User: What surface does the binder cover on this target, a DUF3122 domain-containing protein from Nostocaceae?

Target sequence: MQLEDTPEEILYRSQEKLNDELGNYWQVILFKRVNSNSNKISSINLRLVGFPGSQELPHPLPLKITTDTGKVLTAPDIFLDEAPAPTIAQYNFKDVLPQLSTQELLIGIPVGKQHFINLSIPKYVVQEWQEIALKS

Starting binder: KKKKKKKKKKKKKKNKKMIEIMLEIIEDLFFLFIKTWKRYRKDVKNNGPDSKEAKEDLKELKQIIAAIIENISDFIKFLKKIQ

A model of the two together, with the target as the first chain:
Amino acid sequence: MQLEDTPEEILYRSQEKLNDELGNYWQVILFKRVNSNSNKISSINLRLVGFPGSQELPHPLPLKITTDTGKVLTAPDIFLDEAPAPTIAQYNFKDVLPQLSTQELLIGIPVGKQHFINLSIPKYVVQEWQEIALKS
Amino acid sequence: KKKKKKKKKKKKKKNKKMIEIMLEIIEDLFFLFIKTWKRYRKDVKNNGPDSKEAKEDLKELKQIIAAIIENISDFIKFLKKIQ
């Protein structure tokens, strides 16, 4: 977990290199920005950055999250028409993060409206996300 | 024209945000490289340079370098696009 300060925001960050069900690698980054004056949460986002060979992603499509209990959540796409590059995605996790347990979860990376590539988020990564959720 | 100026200002703000994201991504990859390099050196020390652990770390370092190069290329392409 890395802590980074700016004059007006505090950044809490988790970074992991994980592979999807096809064996392609992704940087998976959860980051939370908190206004240092008000202590209000400005944003909580999940960013996916594909390594060379990873699937190019269409936008906008929501991320699917399946919890350990089988509950299915969705996170809205931050990129409404295009991303900075084809294998970059970012999703608003502000509503999703409080609904997660500390157990392993499955994210469905949307490669089409009804097509997903699954990527498992290990328990230790979810635990780091929950530590971030509790910070202010 | 007022509508045209407002649309141009909104596009400039969007482009600035995109640049920020791309720079953050490149920075994150450098952090990942450093972390993996430290692990490589530790594995070489503990297990030798020909060990399975050291060879896997070296493969991972090469993958991270490739990702850095690709993301820098994407950044340059984006900058040329918005000129």
């Amino acid at each position: 977990m890395q802590l980074e300060d700016t004059p007006e925001e505090i950044l809490y960050r988790s970074q992991e290199k994980l592979n999807d069900e096809l064996g392609n690698y992704w940087q998976v980054i959860l980051f939370k920005r908190v206004n240092s004056n008000s202590n209000k949460i400005s944003s909580i986002n999940l960013r996916l950055v594909g390594f060379p060979g990873s699937q190019e992603l269409p936008h906008p499509l929501p991320l699917k999250i399946t919890t350990d209990t089988g509950k299915v959540l969705t996170a809205p796409d931050i990129f409404l028409d295009e991303a900075p590059a084809p294998t970059i995605a970012q999703y608003n996790f502000k509503d999703v993060l409080p609904q997660l347990s500390t157990q392993e979860l499955l994210i469905g990376i949307p490669v089409g409206k009804q097509h997903f590539i699954n990527l498992s988020i290990p328990k230790y990564v979810v635990q780091e996300w929950q530590e971030i959720a509790l910070k202010s | 024209k007022k509508k045209k100026k407002k649309k141009k200002k909104k596009k400039k703000k969007k482009n600035k945000k995109m640049i920020e994201i791309m720079l953050e991504i490149i920075e994150d990859l450098f952090f990942l490289f450093i972390k993996t390099w430290k692990r490589y050196r530790k594995d070489v020390k503990n297990n030798g340079p020909d060990s399975k652990e050291a060879k896997e770390d070296l493969k991972e370092l090469k993958q991270i370098i490739a990702a850095i190069i690709e993301n820098i290329s994407d950044f340059i392409k984006f900058l040329k696009k918005i000129q």

Expert: It covers a face of strands and the adjoining loops. The target's strands present basic R13, K17, R33 and R47 alongside nonpolar I29, V49 and I88, while its loops supply F51, P52, F79 and P84. Helix 1 of the 83-residue binder lies across the strands, and helix 2 mainly meets the loops. Every structure and binding effect described here is computed, so however believable, none is a measurement.

User: What does K17->R/F78->Y do to the starting binder?

Expert: It is predicted to be neutral, so the start remains the running best. Position 17 in helix 1 makes no lasting contact as either lysine or arginine. In helix 2, tyrosine rests on target P84, which phenylalanine only grazes, without evident benefit.

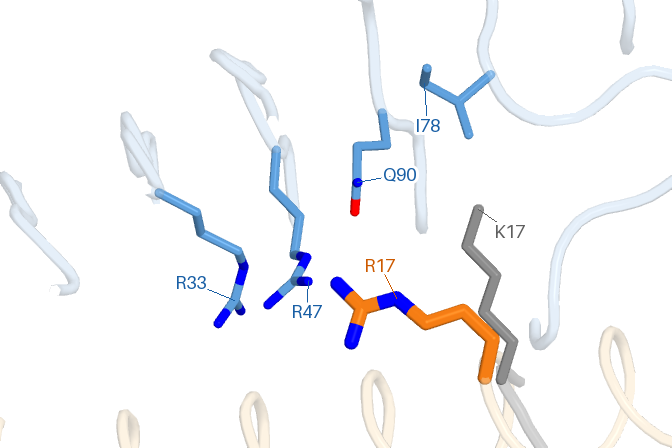
K17->R near target R33, R47, I78 and Q90, with the old side chain gray, the new one orange and target residues blue. The close-ups each come from a single predicted structure, whose polar contacts are dashed; the text follows the consensus of the predictions, so the two can differ.

User: What about L32->D/N71->S?

Expert: Predicted binding is essentially unchanged, and the pair is set aside. In helix 1, aspartate gives up leucine's packing against target K17 and only brushes Q15 and Q27. In helix 2, serine loses asparagine's faint touch on target V49 and I88. Neither original contact seems essential.

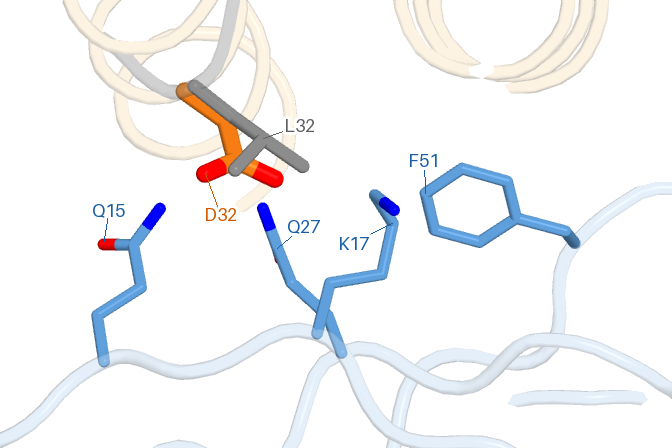
L32->D beside target Q15, K17, Q27 and F51.

User: And M22->L/I25->K, both in helix 1?

Expert: This variant ranks far worse, with no reliable bound arrangement. In the running best, M22 lies against target P84, and I25 against R47, V49 and I88. Lysine would bring positive charge to a largely nonpolar spot beside an arginine, a plausible cause, though the leucine may contribute.

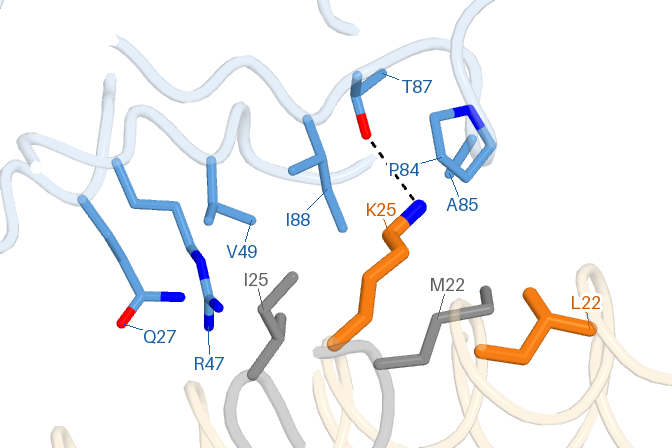
I25->K and M22->L with target R47, V49, P84 and I88.

User: How does D28->E/L29->F fare?

Expert: It is expected to enhance affinity and becomes the running best. In helix 1, the longer glutamate trades aspartate's salt bridge to target R13 for one to R47, keeping the backbone hydrogen bond to Q15 and packing on I29. Phenylalanine extends leucine's contact with target Q27 to V49 and F51. Either the new charge pairing or the broader nonpolar coverage could be responsible.

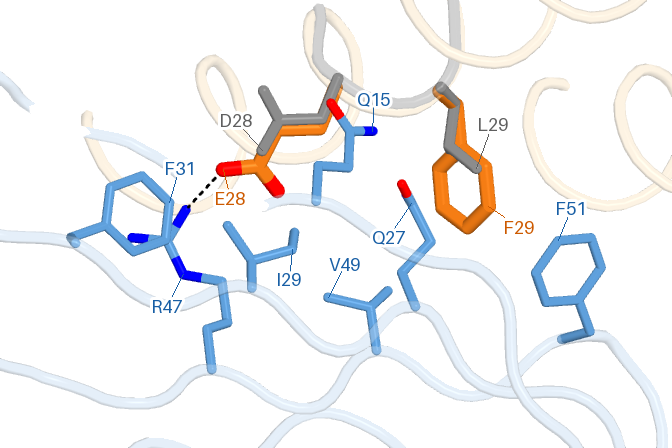
D28->E and L29->F among target Q15, Q27, I29, R47, V49 and F51.

User: What happens with M18->N/F78->Y?

Expert: The modelled interface improves, and both substitutions join the running best. Asparagine in helix 1 keeps methionine's contact with target P84 but not A83, while tyrosine adds packing on P84 that F78 lacks. That ring contact may help, but it also appears in the earlier neutral variant, so tyrosine cannot take sole credit.

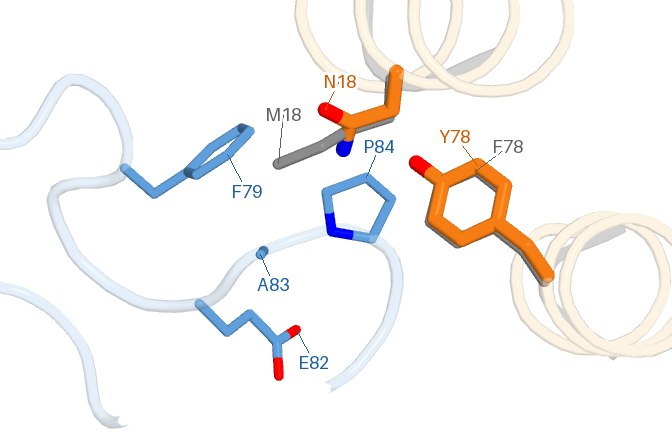
M18->N and F78->Y around target F79, E82, A83 and P84.

User: What comes of K14->I/M22->H, in helix 1?

Expert: Predicted binding is reduced, so neither is kept. Isoleucine loses lysine's marginal contact with target D81. Histidine packs on target P84 as methionine does and adds a hydrogen bond to its backbone, but binder Y78 loses contact with that proline. The extra bond may not repay the disturbed packing.

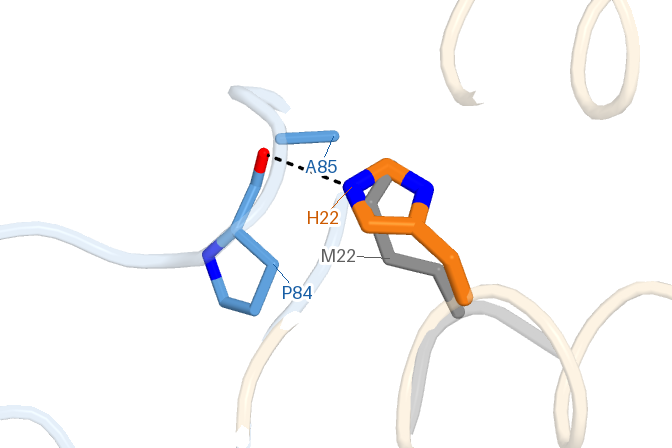
M22->H next to target P84 and A85.

User: And I25->Y/E28->N?

Expert: The modelled interface deteriorates sharply. Tyrosine keeps isoleucine's contacts with target V49 and I88, reaches A85 and hydrogen-bonds to T87 and the G50 backbone, but leaves R47. Asparagine cannot retain glutamate's salt bridge to that same arginine. Losing both R47 contacts, perhaps with crowding from the ring, seems to outweigh the new bonds.

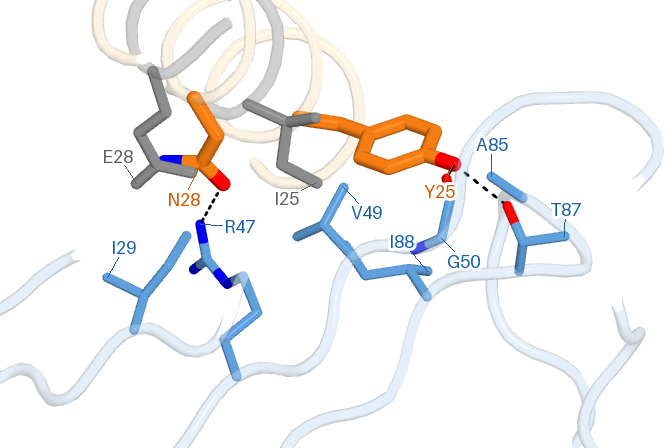
I25->Y and E28->N with target I29, R47, V49, G50, T87 and I88.

User: What about E28->L/I64->V?

Expert: This pair is predicted to be strongly deleterious. Leucine packs against target R13, Q15 and I29 and keeps the backbone bond to Q15, but the R47 salt bridge disappears. Valine in helix 2 still meets target F51 as isoleucine does, so the missing charge is the likelier cause.

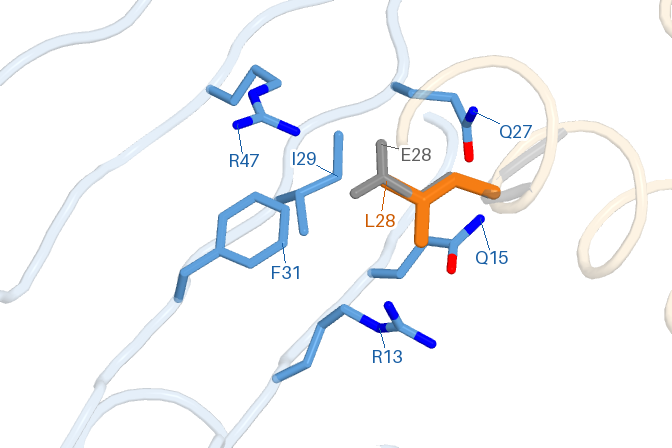
E28->L among target R13, Q15, I29 and R47.

User: How does K8->E/K17->R/I25->V/Q63->K compare?

Expert: It ranks better, and all four enter the running best. Position 8 in helix 1 stays clear of the target. Arginine packs on target F79, where lysine only skims I78, and valine preserves isoleucine's contacts with R47, V49 and I88. In helix 2, lysine loses glutamine's hydrogen bond to target K17 but still lies against Y25 and F51. Binder E28 also gains a backbone bond to target Q27. The smaller valine might let the helix settle better, but no substitution is isolated.

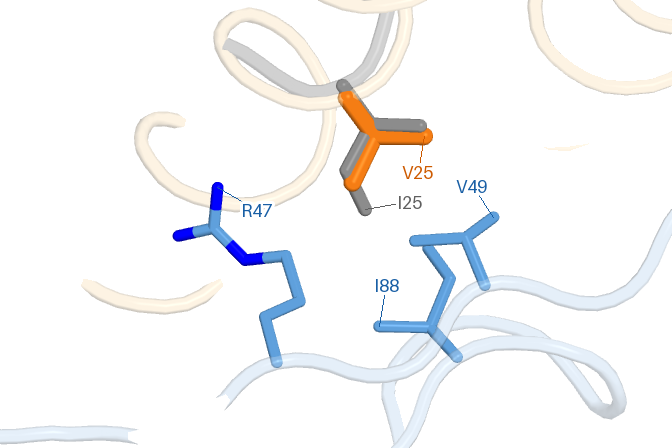
I25->V against target R47, V49 and I88.

User: What does N18->M/E70->Q do?

Expert: It ranks about the same and is not adopted. The restored methionine adds target F79 to asparagine's P84 contact, while binder R17 leaves F79 and approaches the like charges of target R33 and R47, so the effects may cancel. Glutamine in helix 2 packs on target P52 just as glutamate does.

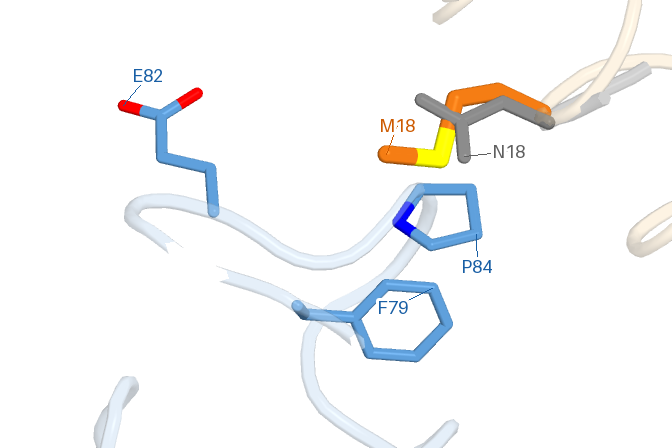
N18->M near target F79, E82 and P84.

User: And F29->H/K63->M?

Expert: The pair is predicted to be neutral, leaving the running best in place. Histidine keeps a ring against target F51 and hydrogen-bonds to Q27, perhaps offsetting the loss of phenylalanine's V49 contact. Methionine covers target Y25 and F51 as lysine does, suggesting that position 63 needs no charge.

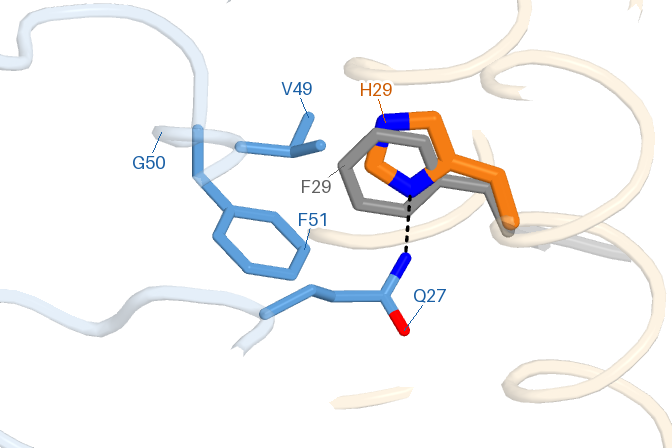
F29->H beside target Q27, V49, G50 and F51.

User: What follows from E24->G/E28->T/F29->Y/L32->F, all in helix 1?

Expert: These are expected to reduce affinity greatly. Glycine removes E24's salt bridges to target R33 and R47. Threonine hydrogen-bonds to target R13 but gives up the other R47 bridge. Tyrosine trades packing on target Q27 for a bond to the G50 backbone, and F32 keeps leucine's partners, target K17, Q27 and F51. Stripping both acids from the arginines probably dominates.

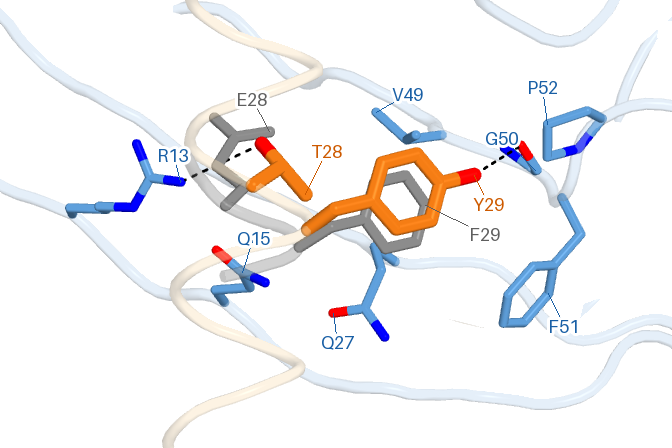
E28->T and F29->Y with target R13, Q15, Q27, V49, G50 and F51.

User: What about E24->Y/V25->G?

Expert: Predicted binding is greatly reduced. Tyrosine offers a hydrogen bond to target R33 in place of glutamate's salt bridges to R33 and R47. Glycine loses all of valine's packing on target R47, V49 and I88, and may also loosen the helix.

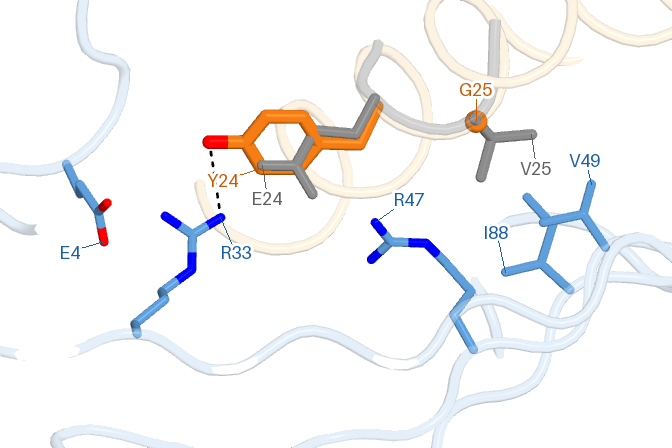
E24->Y and V25->G facing target R33, R47, V49 and I88.

User: How does F29->R/A67->L fare?

Expert: It ranks worse and is dropped. Arginine still touches target V49 and hydrogen-bonds to Q27 and the G50 backbone, but loses phenylalanine's packing on F51. In helix 2, leucine adds target F51 to alanine's P52 contact. Binder V25 and K63 lose contact with target R47 and Y25 respectively, suggesting that the longer side chains shift the fit.

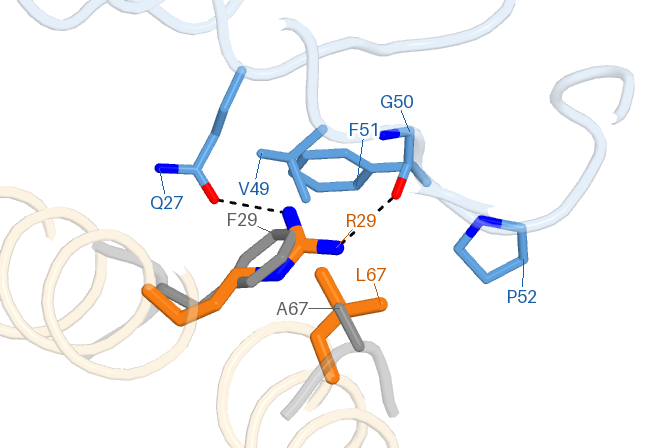
F29->R and A67->L around target Q27, V49, G50, F51 and P52.

User: And R17->W/E24->K/V25->D/K63->R?

Expert: The variant ranks far worse, and no dependable complex emerges. Lysine would confront target R33 and R47 with their own charge, and aspartate would replace valine's nonpolar contact with V49 and I88. Both are likely liabilities. What becomes of position 17's packing on target F79, or position 63's on Y25 and F51, cannot be read.

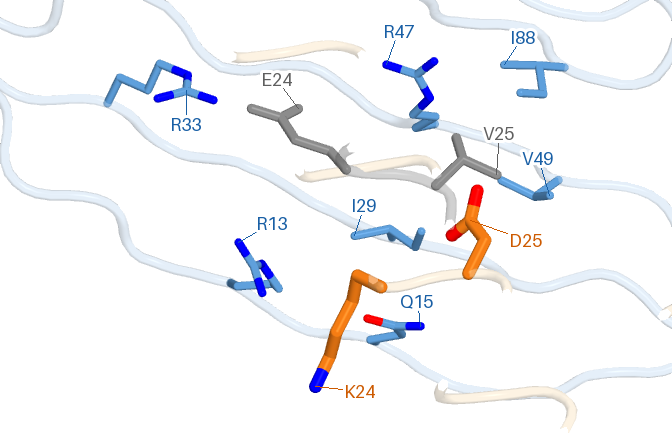
V25->D and E24->K with target R33, R47, V49 and I88.

User: What does M22->Y/E28->Q do?

Expert: The modelled interface deteriorates. Glutamine has nearly glutamate's shape and retains target Q15 and I29, but loses the R47 salt bridge and the Q27 backbone bond. Tyrosine at 22, like histidine earlier, keeps methionine's packing on target P84 and bonds to its backbone while binder Y78 loses that contact. Either substitution could be costly.

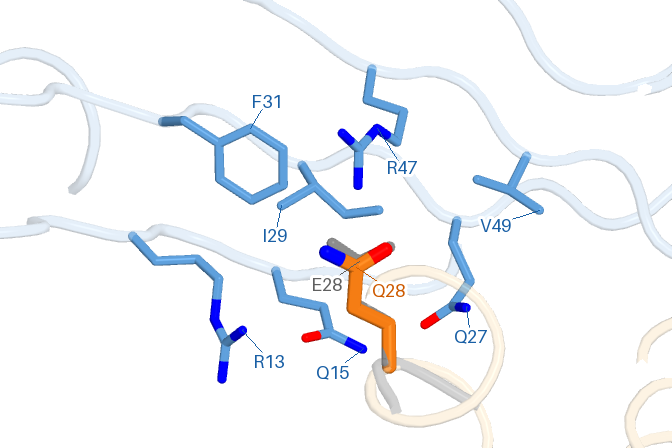
E28->Q among target R13, Q15, Q27, I29 and R47.

User: What about R17->D/I21->T, in helix 1?

Expert: Predicted binding is about unchanged, and the running best stands. Both original residues pack on target F79, whereas aspartate makes no lasting contact and threonine only skims R47, P84, I88 and Q90. Covering F79 therefore appears optional.

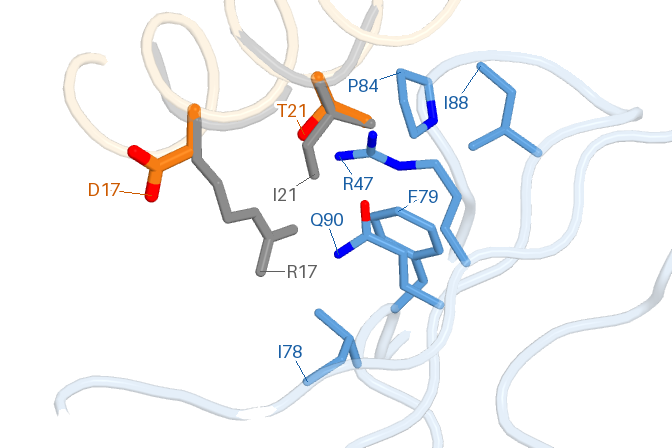
I21->T and R17->D near target R47, F79, P84, I88 and Q90.

User: How does K14->R/R17->L/M22->K/F29->Y compare?

Expert: It is predicted to be deleterious. R14 adds a salt bridge with target E82 to lysine's with D81, while leucine loses arginine's F79 contact. K22 and Y29 keep their predecessors' packing and bond to the backbones of target P84 and G50 respectively. However, binder V25 loses target R47, E28 its bond to Q27, and K63 its contact with Y25. These losses may outweigh the gains, but the contacts identify no single cause.

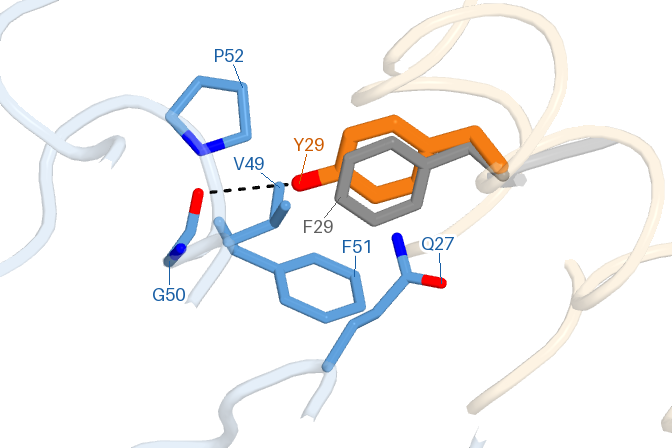
F29->Y beside target Q27, V49, G50, F51 and P52.

User: And E24->Q/E28->M/L32->E/E60->R?

Expert: This set is expected to reduce affinity substantially. Glutamine offers only a hydrogen bond to target R47, and methionine packs on Q15, Q27, I29 and V49, so both positions lose their salt bridges. E32 exchanges leucine's packing for a hydrogen bond to target Q15. In helix 2, arginine turns E60's salt bridge with target K17 into a meeting of like charges. Lost charge complementarity is the likely explanation.

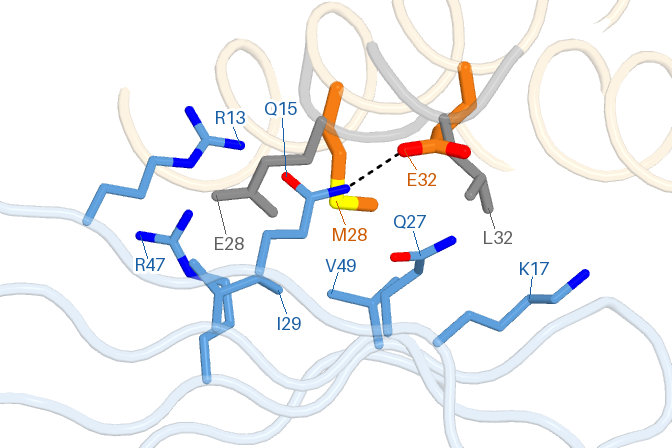
E28->M and L32->E with target Q15, K17, Q27, I29, R47 and V49.

User: Which design is best overall?

Expert: The one carrying K8->E/K17->R/M18->N/I25->V/D28->E/L29->F/Q63->K/F78->Y. It ranks far better than the start, and its interface is predicted with confidence.

Its sequence is: KKKKKKKEKKKKKKNKRNIEIMLEVIEEFFFLFIKTWKRYRKDVKNNGPDSKEAKEDLKELKKIIAAIIENISDFIKYLKKIQ

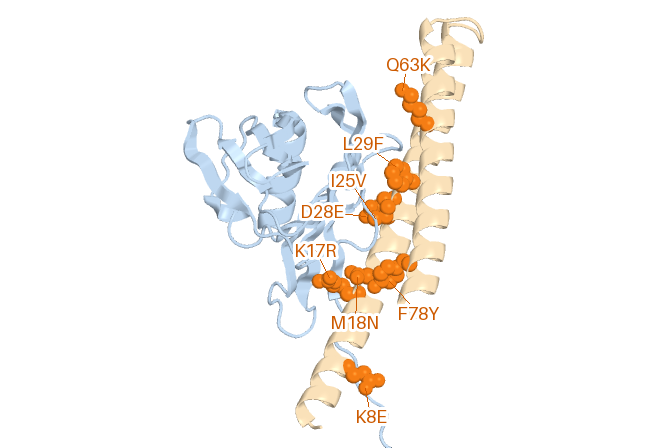
The whole final complex, with the target pale blue, the binder pale orange and side chains that differ from the start as orange spheres.

User: So what does this target want from a binder?

Expert: The predictions favor a helix 1 with acids flanking a compact nonpolar residue. Binder E24 pairs with target R33 and R47, E28 also pairs with R47, and valine or isoleucine at 25 sits against R47, V49 and I88. Every variant that removes either acid, or puts a charged residue, tyrosine or glycine at 25, ranks worse, although each carries other substitutions too.

Beside this core, the predictions favor phenylalanine at binder position 29 against target Q27, V49 and F51, with histidine apparently tolerated. Variants with tyrosine or arginine there rank worse, as do all those replacing binder M22 on target P84. Helix 2 adds packing on target Y25, F51, P52 and P84 through positions 63, 64, 67, 70 and 78. Binder positions 17, 18, 21, 63 and 70 appear to accept different chemistries.

The things to avoid are positive charge facing the target's arginines, bulk or charge at position 25, and giving up the central salt bridges or snug packing for extra hydrogen bonds.